Interviewer: The target is a phosphohydrolase from Cyanophyceae.

Target sequence: MFETVEDAIALLESLSAPAQLVQHHRLVAEAALELVKQLHHLFPEFAFNRQLVLVGAALHDVGKIQHKNEISGSGNHHERDGEKLLLSLDLLPEIARFCRTHAQWHSIDATTEDWLVALADTLWKGCRKQELEAKIIDAIAKQTGKDFWDVFIAADSLFEAIADCGQERLSRSLL

Starting nanobody, numbered sequentially: EVQLVESGGGLVQAGGSLRLSCVASGITVETAWLAWYRQPPGNERDWVATIINNGAAYADSVKGRFTVSRDNAKNTLYLQMNSLEPEDTATYYCWDIRRRIWGQGTLVTVSS

A model of the two together, with the target as the first chain:
Amino acid sequence: MFETVEDAIALLESLSAPAQLVQHHRLVAEAALELVKQLHHLFPEFAFNRQLVLVGAALHDVGKIQHKNEISGSGNHHERDGEKLLLSLDLLPEIARFCRTHAQWHSIDATTEDWLVALADTLWKGCRKQELEAKIIDAIAKQTGKDFWDVFIAADSLFEAIADCGQERLSRSLL
Amino acid sequence: EVQLVESGGGLVQAGGSLRLSCVASGITVETAWLAWYRQPPGNERDWVATIINNGAAYADSVKGRFTVSRDNAKNTLYLQMNSLEPEDTATYYCWDIRRRIWGQGTLVTVSS
């Protein structure tokens, strides 16, 4: 169904999302792409659905179309209503859930893809979240059989490299 | 080559109903992501409704009055417009979301 970030962006534009919101999703998806590419390079045995992460990043805040005050302000109504919107358009539940789960990554039901979308949504703007990163590092270590601290060293450098581009991405988000 | 051709527009009194058609060629309406937009005189195009698979979403200004649907055998997208208001006066376009292709439009004029 949803095969590309470009499909996701086309949907946002078709729903008359404000240009600021469309650009936000492009930039988070950009960070997600770098994240999934570098994770594959460093840890080729670490398995997750890469396309789901990319599409999830490109749609995670779609509910802000219905809650425009939450684009730059506080609030979380867009999370539940974004999921409802995508389900009303008959999108797969595993795609629609990112609208809610990107903010609920502590949940016992959170998947690796949930964590990666949440991390992209943090790294894109230059922020780091140690607890979220540790969950991902632990998942890598368990799947690859590598020592947690060896994975940490490589992954920490990767996350910092993505976060270091955050000021440049933020400068493009103020269009 | 993909083409979308709207029809069914015209003059209608406030409170009336009208059904627009969008006949597609070069794509399959059943699997396409399709939308209706409208452009009021002197204004930008506004989103009206979207249909994807078996789901539909509507702009707040038309909820409960407009219904989007398909006839897959005729490869045609419809917009059923009820309880029309003068504010609904616009040129209506169908749009293929992924291919980014517009139809040529059909004019709807709602008189008071």
């Amino acid at each position: 169904m949803f095969e590309t970030v470009e499909d996701a962006i086309a949907l946002l534009e078709s729903l008359s999302a404000p240009a600021q919101l469309v650009q936000h999703h492009r930039l988070v998806a950009e960070a997600a792409l770098e994240l999934v590419k570098q994770l594959h390079h460093l840890f080729p045995e670490f398995a997750f659905n890469r396309q789901l992460v990319l599409v999830g990043a490109a749609l995670h805040d779609v509910g802000k179309i219905q809650h425009k005050n939450e684009i730059s302000g506080s609030g979380n109504h867009h999370e539940r209503d974004g999921e409802k919107l995508l389900l009303s358009l008959d999108l797969l539940p595993e795609i629609a859930r990112f609208c809610r789960t990107h903010a609920q990554w502590h949940s016992i039901d959170a998947t690796t893809e949930d964590w990666l979308v949440a991390l992209a949504d943090t790294l894109w703007k230059g922020c780091r979240k140690q607890e979220l990163e540790a969950k991902i590092i632990d998942a890598i270590a368990k799947q690859t059989g590598k020592d947690f601290w060896d994975v940490f060293i490589a992954a920490d450098s990767l996350f910092e490299a993505i976060a270091d581009c955050g000021q440049e991405r933020l400068s493009r988000s103020l269009l | 080559e993909v083409q979308l051709v709207e029809s069914g527009g015209g003059l209608v009194q406030a409170g009336g109903s009208l059904r627009l058609s969008c006949v597609a060629s070069g794509i399959t309406v059943e699997t396409a992501w399709l939308a209706w937009y409208r452009q009021p005189p002197g204004n930008e195009r506004d989103w009206v409704a979207t249909i994807i698979n078996n789901g539909a979403a509507y702009a707040d200004s038309v909820k409960g009055r407009f219904t989007v649907s398909r006839d897959n055998a005729k490869n045609t997208l419809y917009l059923q417009m009820n309880s029309l208001e003068p504010e609904d006066t616009a040129t209506y376009y169908c749009w293929d979301i992924r291919r980014r292709i517009w139809g040529q439009g059909t004019l709807v004029t709602v008189s008071s």

Designer: Every structure and every effect on binding here comes from computation, with nothing measured in an experiment.

Interviewer: The first round pairs W33M with R100K in the binder. What do the original residues touch?

Designer: W33, in CDR1, rests against the target's F2 and D7, and R100, in CDR3, forms a salt bridge with its E13. The variant is expected to be a weaker binder, so the starting design remains the current lead. Lysine keeps the bridge, but methionine retains only F2. Despite new hydrogen bonds to the target backbone elsewhere, losing the broad ring may be costly, though either replacement could be responsible.

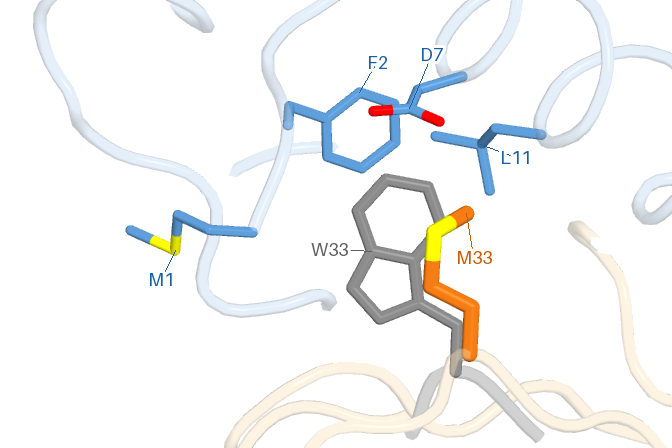
W33M near target M1, F2, D7 and L11, with the old side chain gray, the new one orange and target residues blue. These views use one predicted model apiece and draw its polar contacts as dashes; some don't hold up in repeat predictions, and the text doesn't count them.

Interviewer: What about I97Q with R100Y?

Designer: I97, in CDR3, lies against A10 and S14 on the target helix that also carries R100's partner, E13. The modelled interface deteriorates sharply, and no reliable binding arrangement emerges. Making a hydrophobic contact polar and removing a charge pair could both hurt.

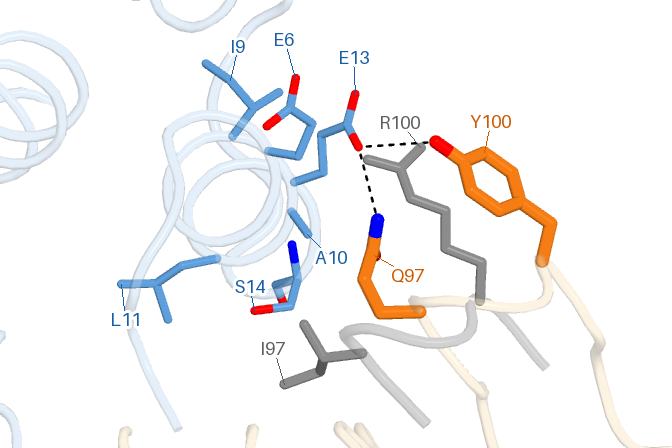
I97Q and R100Y beside target A10, E13 and S14.

Interviewer: And T50V with R100N?

Designer: T50, in CDR2, touches the target's L89, while R100 has its salt bridge. This version is expected to be a much weaker binder. Valine shifts to the target's L15, and asparagine finds no steady partner. The binder's W95 gains contact with S14, but its N54 loses a hydrogen bond to D90. The missing charge pair is a plausible cause, although it is not tested alone.

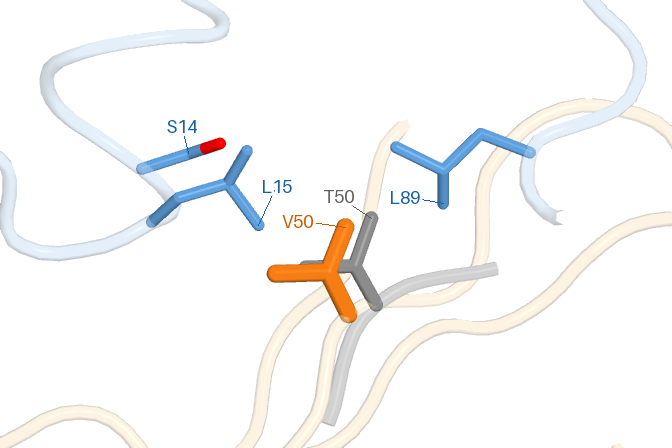
T50V among target S14, L15 and L89.

Interviewer: Next come T50L and I52L, both in CDR2.

Designer: T50 meets L89, and I52 only grazes the target's L11, L89 and D90. The modelled interface improves, making this the current lead. L50 reaches L15 and L52 settles against L11, so the leucines probably fit the target's hydrophobic patch better. The binder's N53 loses contact with M1, but new hydrogen bonds link its D46 to the target's S16, W47 to the L15 backbone, and W95 to S14. This round cannot divide the credit between the replacements.

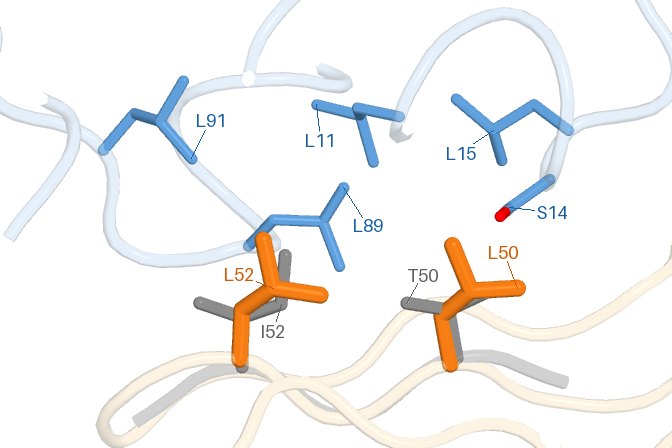
T50L and I52L facing target L11, S14, L15, L89 and L91.

Interviewer: With both leucines carried forward, what does N54Y do?

Designer: N54, in CDR2, hydrogen-bonds through its backbone to D90 in a target loop. With tyrosine, the design is expected to be a weaker binder. The bond disappears, and Y54 hardly reaches D90. Since the bond comes from the backbone, the larger side chain may act indirectly, by shifting the binder's loop.

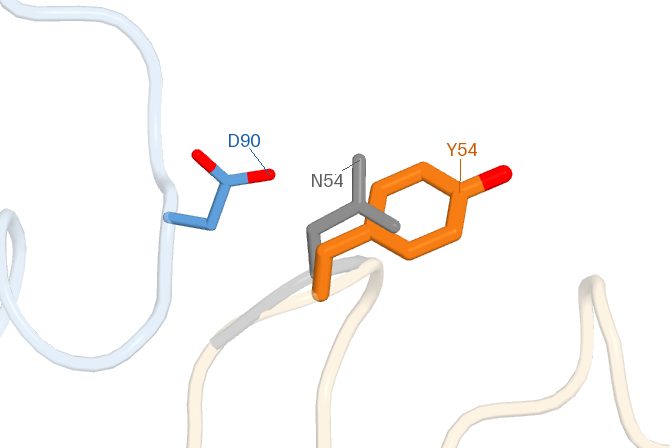
N54Y next to target D90.

Interviewer: How does I97N fare?

Designer: I97 covers the target's A10 and S14. Here the modelled interface deteriorates severely, leaving the nanobody's placement uncertain. This single replacement suggests that the spot needs a nonpolar side chain. An amide is costly to bury without hydrogen-bond partners, which also fits the earlier glutamine variant.

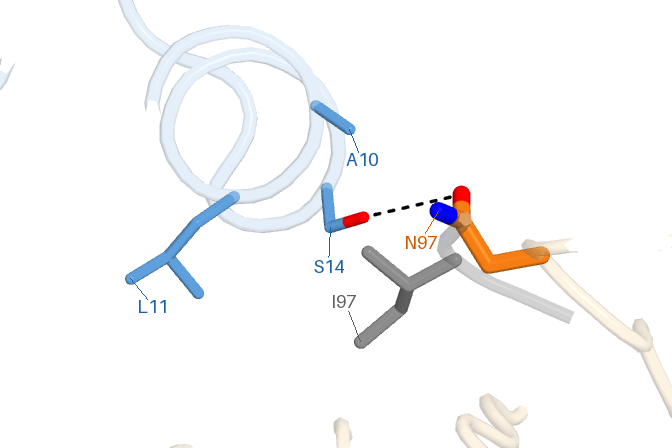
I97N beside target A10, L11 and S14.

Interviewer: What happens with W33V?

Designer: The tryptophan spans F2, in the target's N-terminal loop, and D7 in the following helix. A far weaker binder is expected, and the prediction settles on no dependable complex. Valine is hydrophobic too, but presumably too short to cover that span.

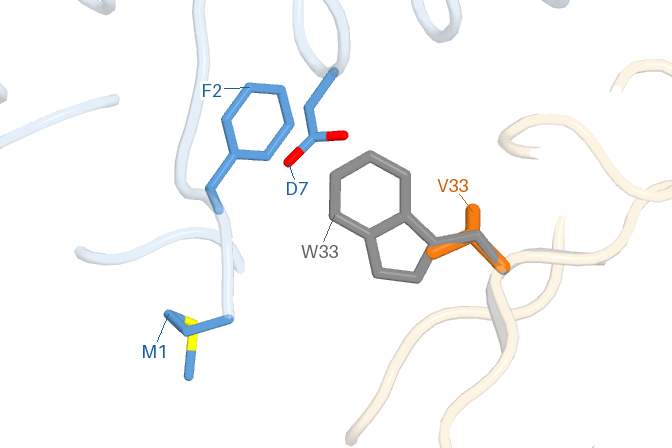
W33V laid onto the earlier design's pose, near target M1, F2 and D7.

Interviewer: And W33Y at the same position?

Designer: The comparison is again with tryptophan against F2 and D7. The modelled interface deteriorates greatly. Tyrosine keeps F2 and hydrogen-bonds to the backbone of M1 and F2, and the binder's L52 gains contact with F2. Yet the D7 contact goes, as it does with methionine. The full size and shape of tryptophan seem to matter more than aromatic character or added hydrogen bonds.

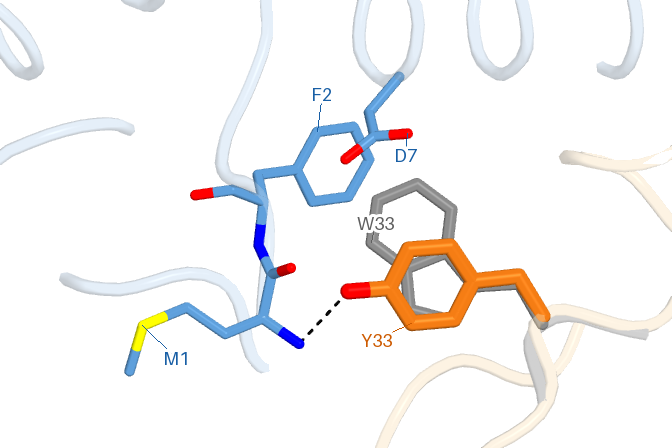
W33Y with target M1, F2 and D7.

Interviewer: What about N53K together with N54R?

Designer: In the current lead, N53 of CDR2 leans on the target's D90 and hydrogen-bonds to its backbone, while N54 bonds to D90 through its own backbone. The pair is expected to give a weaker binder. K53 meets the target's M1 instead, and R54 only brushes D90. Positive charges might seem suited to an aspartate, but no salt bridge appears, and the lost hydrogen bonds may explain the decline.

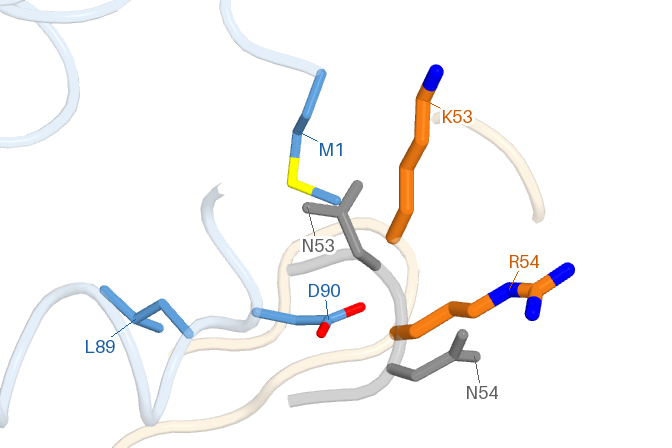
N53K and N54R near target M1, L89 and D90.

Interviewer: The next replacement is R98Y.

Designer: R98, in CDR3, has only glancing contact with the target's M1, D7 and A10 in the current lead. The modelled interface deteriorates markedly, with no trustworthy docking position. Such light contacts do not explain so large an effect. Long-range attraction to D7 or an influence on loop shape is possible.

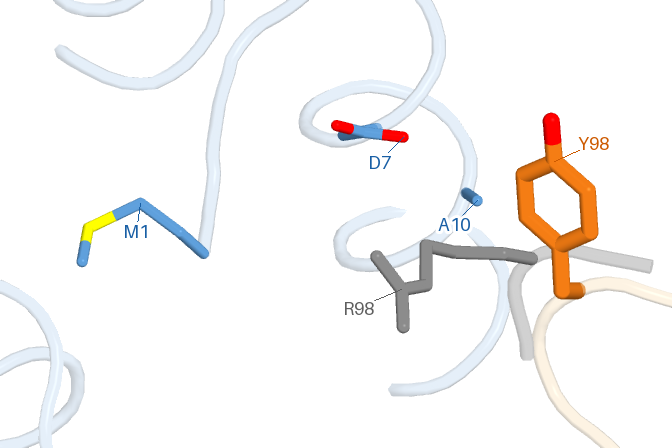
R98Y near target M1, D7 and A10.

Interviewer: What does G55A do?

Designer: G55, in CDR2, just skims the target's S88, L89 and D90. The alanine variant is expected to be a much weaker binder, and its position on the target is unresolved. Glycine permits backbone angles that other residues disfavor, so it may shape the turn that lets its neighbors N54 and A56 hydrogen-bond to D90 and S88.

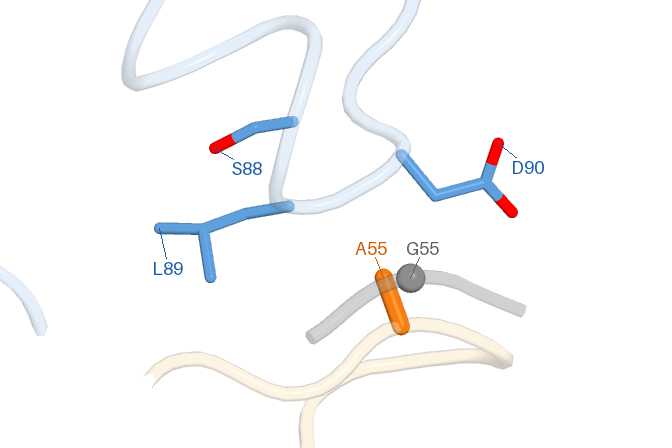
G55A beside target S88, L89 and D90.

Interviewer: And W33N combined with W95H?

Designer: W33 lies over F2 and D7, and W95, in CDR3, hydrogen-bonds to the target's S14. The modelled interface deteriorates steeply, and no convincing complex forms. Both side chains become smaller and more polar. Given the other results at position 33, that replacement might be enough, so we learn little about W95.

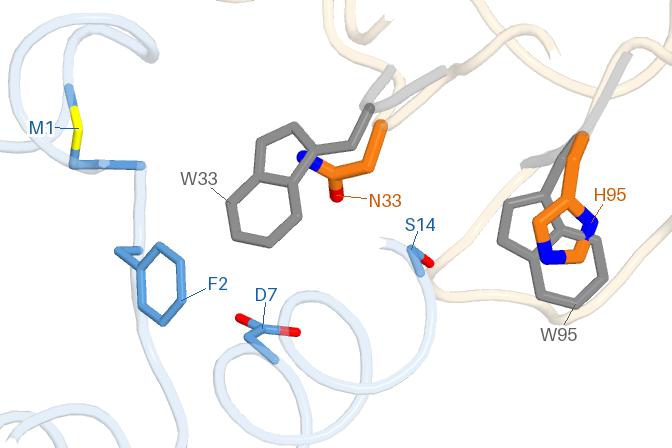
W33N and W95H laid onto the earlier design's pose, with target M1, F2, D7 and S14.

Interviewer: How about A57L?

Designer: A57, in CDR2, touches the target's L89. With leucine, the design is expected to be a stronger binder and becomes the current lead. L57 keeps L89 and extends to L85, one helical turn away, probably burying hydrophobic surface that alanine cannot reach. The binder's R100 also gains contact with A10.

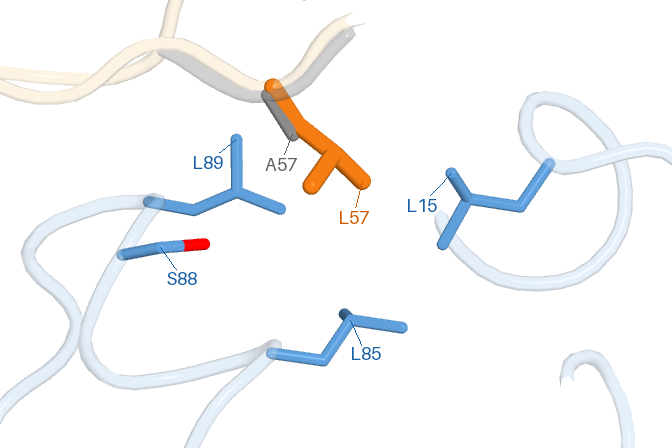
A57L facing target L15, L85, S88 and L89.

Interviewer: From that design, what do L57Y and R100Y do together?

Designer: L57 sits against L85 and L89, while R100 touches A10 and pairs with E13. The modelled interface deteriorates heavily, and the prediction cannot place the binder with confidence. Tyrosine may be too bulky at 57, and at 100 it cannot form the salt bridge. The two effects cannot be separated.

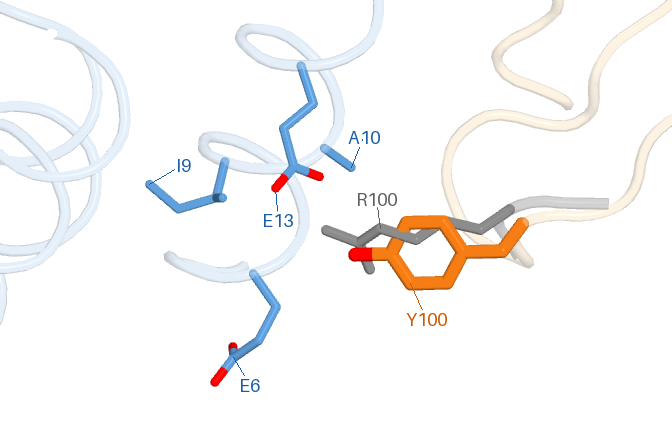
R100Y laid onto the earlier design's pose, near target E6, I9, A10 and E13.

Interviewer: What about L57G?

Designer: This removes the side chain that meets L85 and L89. The result is expected to be a far weaker binder. Glycine scarcely contacts L89, the binder's L52 loses L89 too, and the hydrogen bonds from D46 to S16 and from W47 to L15 vanish. Leucine at 57 appears to steady the surrounding interface as well as filling its own space.

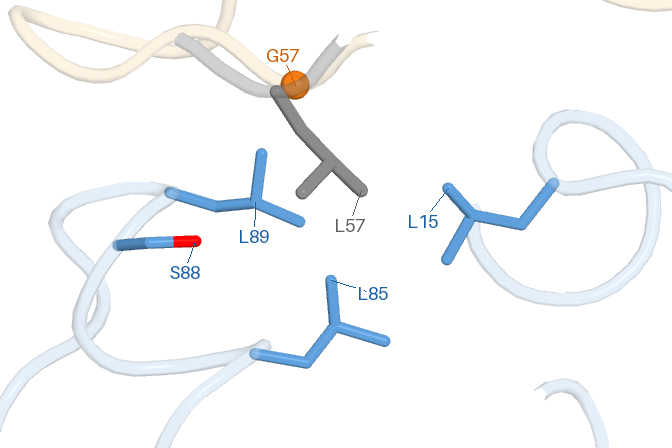
L57G with target L15, L85, S88 and L89.

Interviewer: And L50T, restoring the starting residue?

Designer: L50 nestles against the target's L15. On reverting it, the modelled interface deteriorates. Threonine returns to L89, the same D46 and W47 hydrogen bonds go, and the binder's Y37 no longer rests on S14. This isolates a contribution from L50, which may help seat the framework against the target. Valine also reaches L15 in its earlier pairing with R100N, so that contact alone is no guarantee.

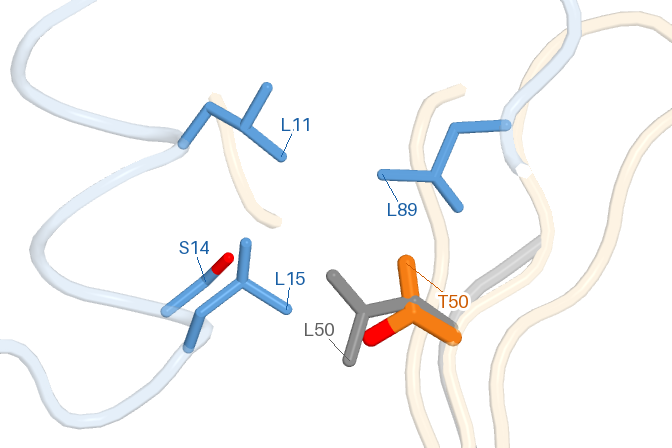
L50T among target L11, S14, L15 and L89.

Interviewer: What comes of L52I with N54K?

Designer: L52 contacts the target's L11 and L89, and N54 has its backbone bond to D90. This variant is expected to be a weaker binder. Lysine preserves that bond, while isoleucine keeps L89 but loses L11. Leucine's branching may suit the patch better, though the lysine could also contribute.

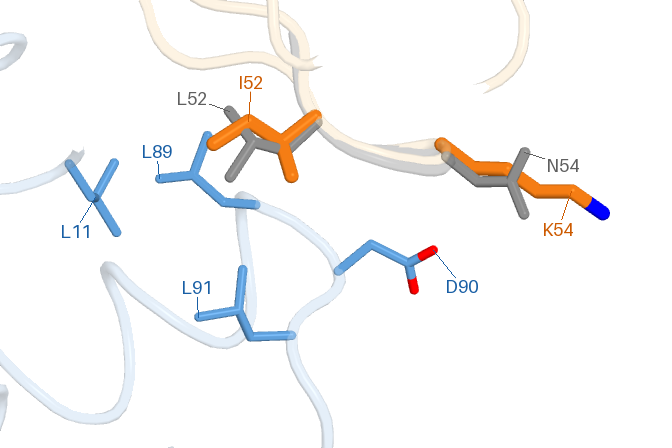
L52I and N54K near target L11, L89, D90 and L91.

Interviewer: Which design comes out best overall?

Designer: The one carrying T50L, I52L and A57L. It is expected to be a much stronger binder than the starting nanobody, and its interface is predicted with confidence.

Final sequence: EVQLVESGGGLVQAGGSLRLSCVASGITVETAWLAWYRQPPGNERDWVALILNNGALYADSVKGRFTVSRDNAKNTLYLQMNSLEPEDTATYYCWDIRRRIWGQGTLVTVSS

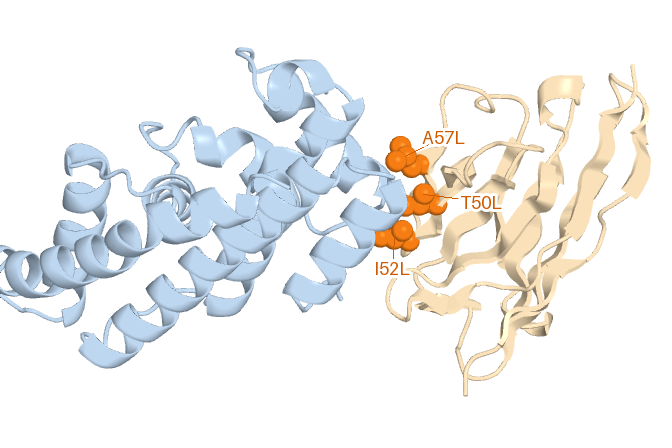
The whole final complex, with the target pale blue, the binder pale orange and side chains that differ from the start as orange spheres.

Interviewer: What does this target want from a binder?

Designer: The predictions favor leucines at binder positions 50, 52 and 57, covering the target's hydrophobic L11, L15, L85 and L89. They also favor tryptophan at 33 across F2 and D7, and nonpolar isoleucine at 97 against A10 and S14. Arginine is preferred to tyrosine at 98, and a positive charge at 100 facing E13 looks useful, though that position only ever changes alongside another.

Around this core, the favored design keeps N53, N54, G55 and A56, the loop that hydrogen-bonds to S88 and D90, while Y37, D46, W47 and W95 bond to the target from S14 to S16. The predictions argue against smaller side chains at 33 or 57, polar ones at 97, bulky ones at 53 and 54, and even a methyl group at 55. A nearby opposite charge or an extra hydrogen bond does not appear to make up for a poorer fit.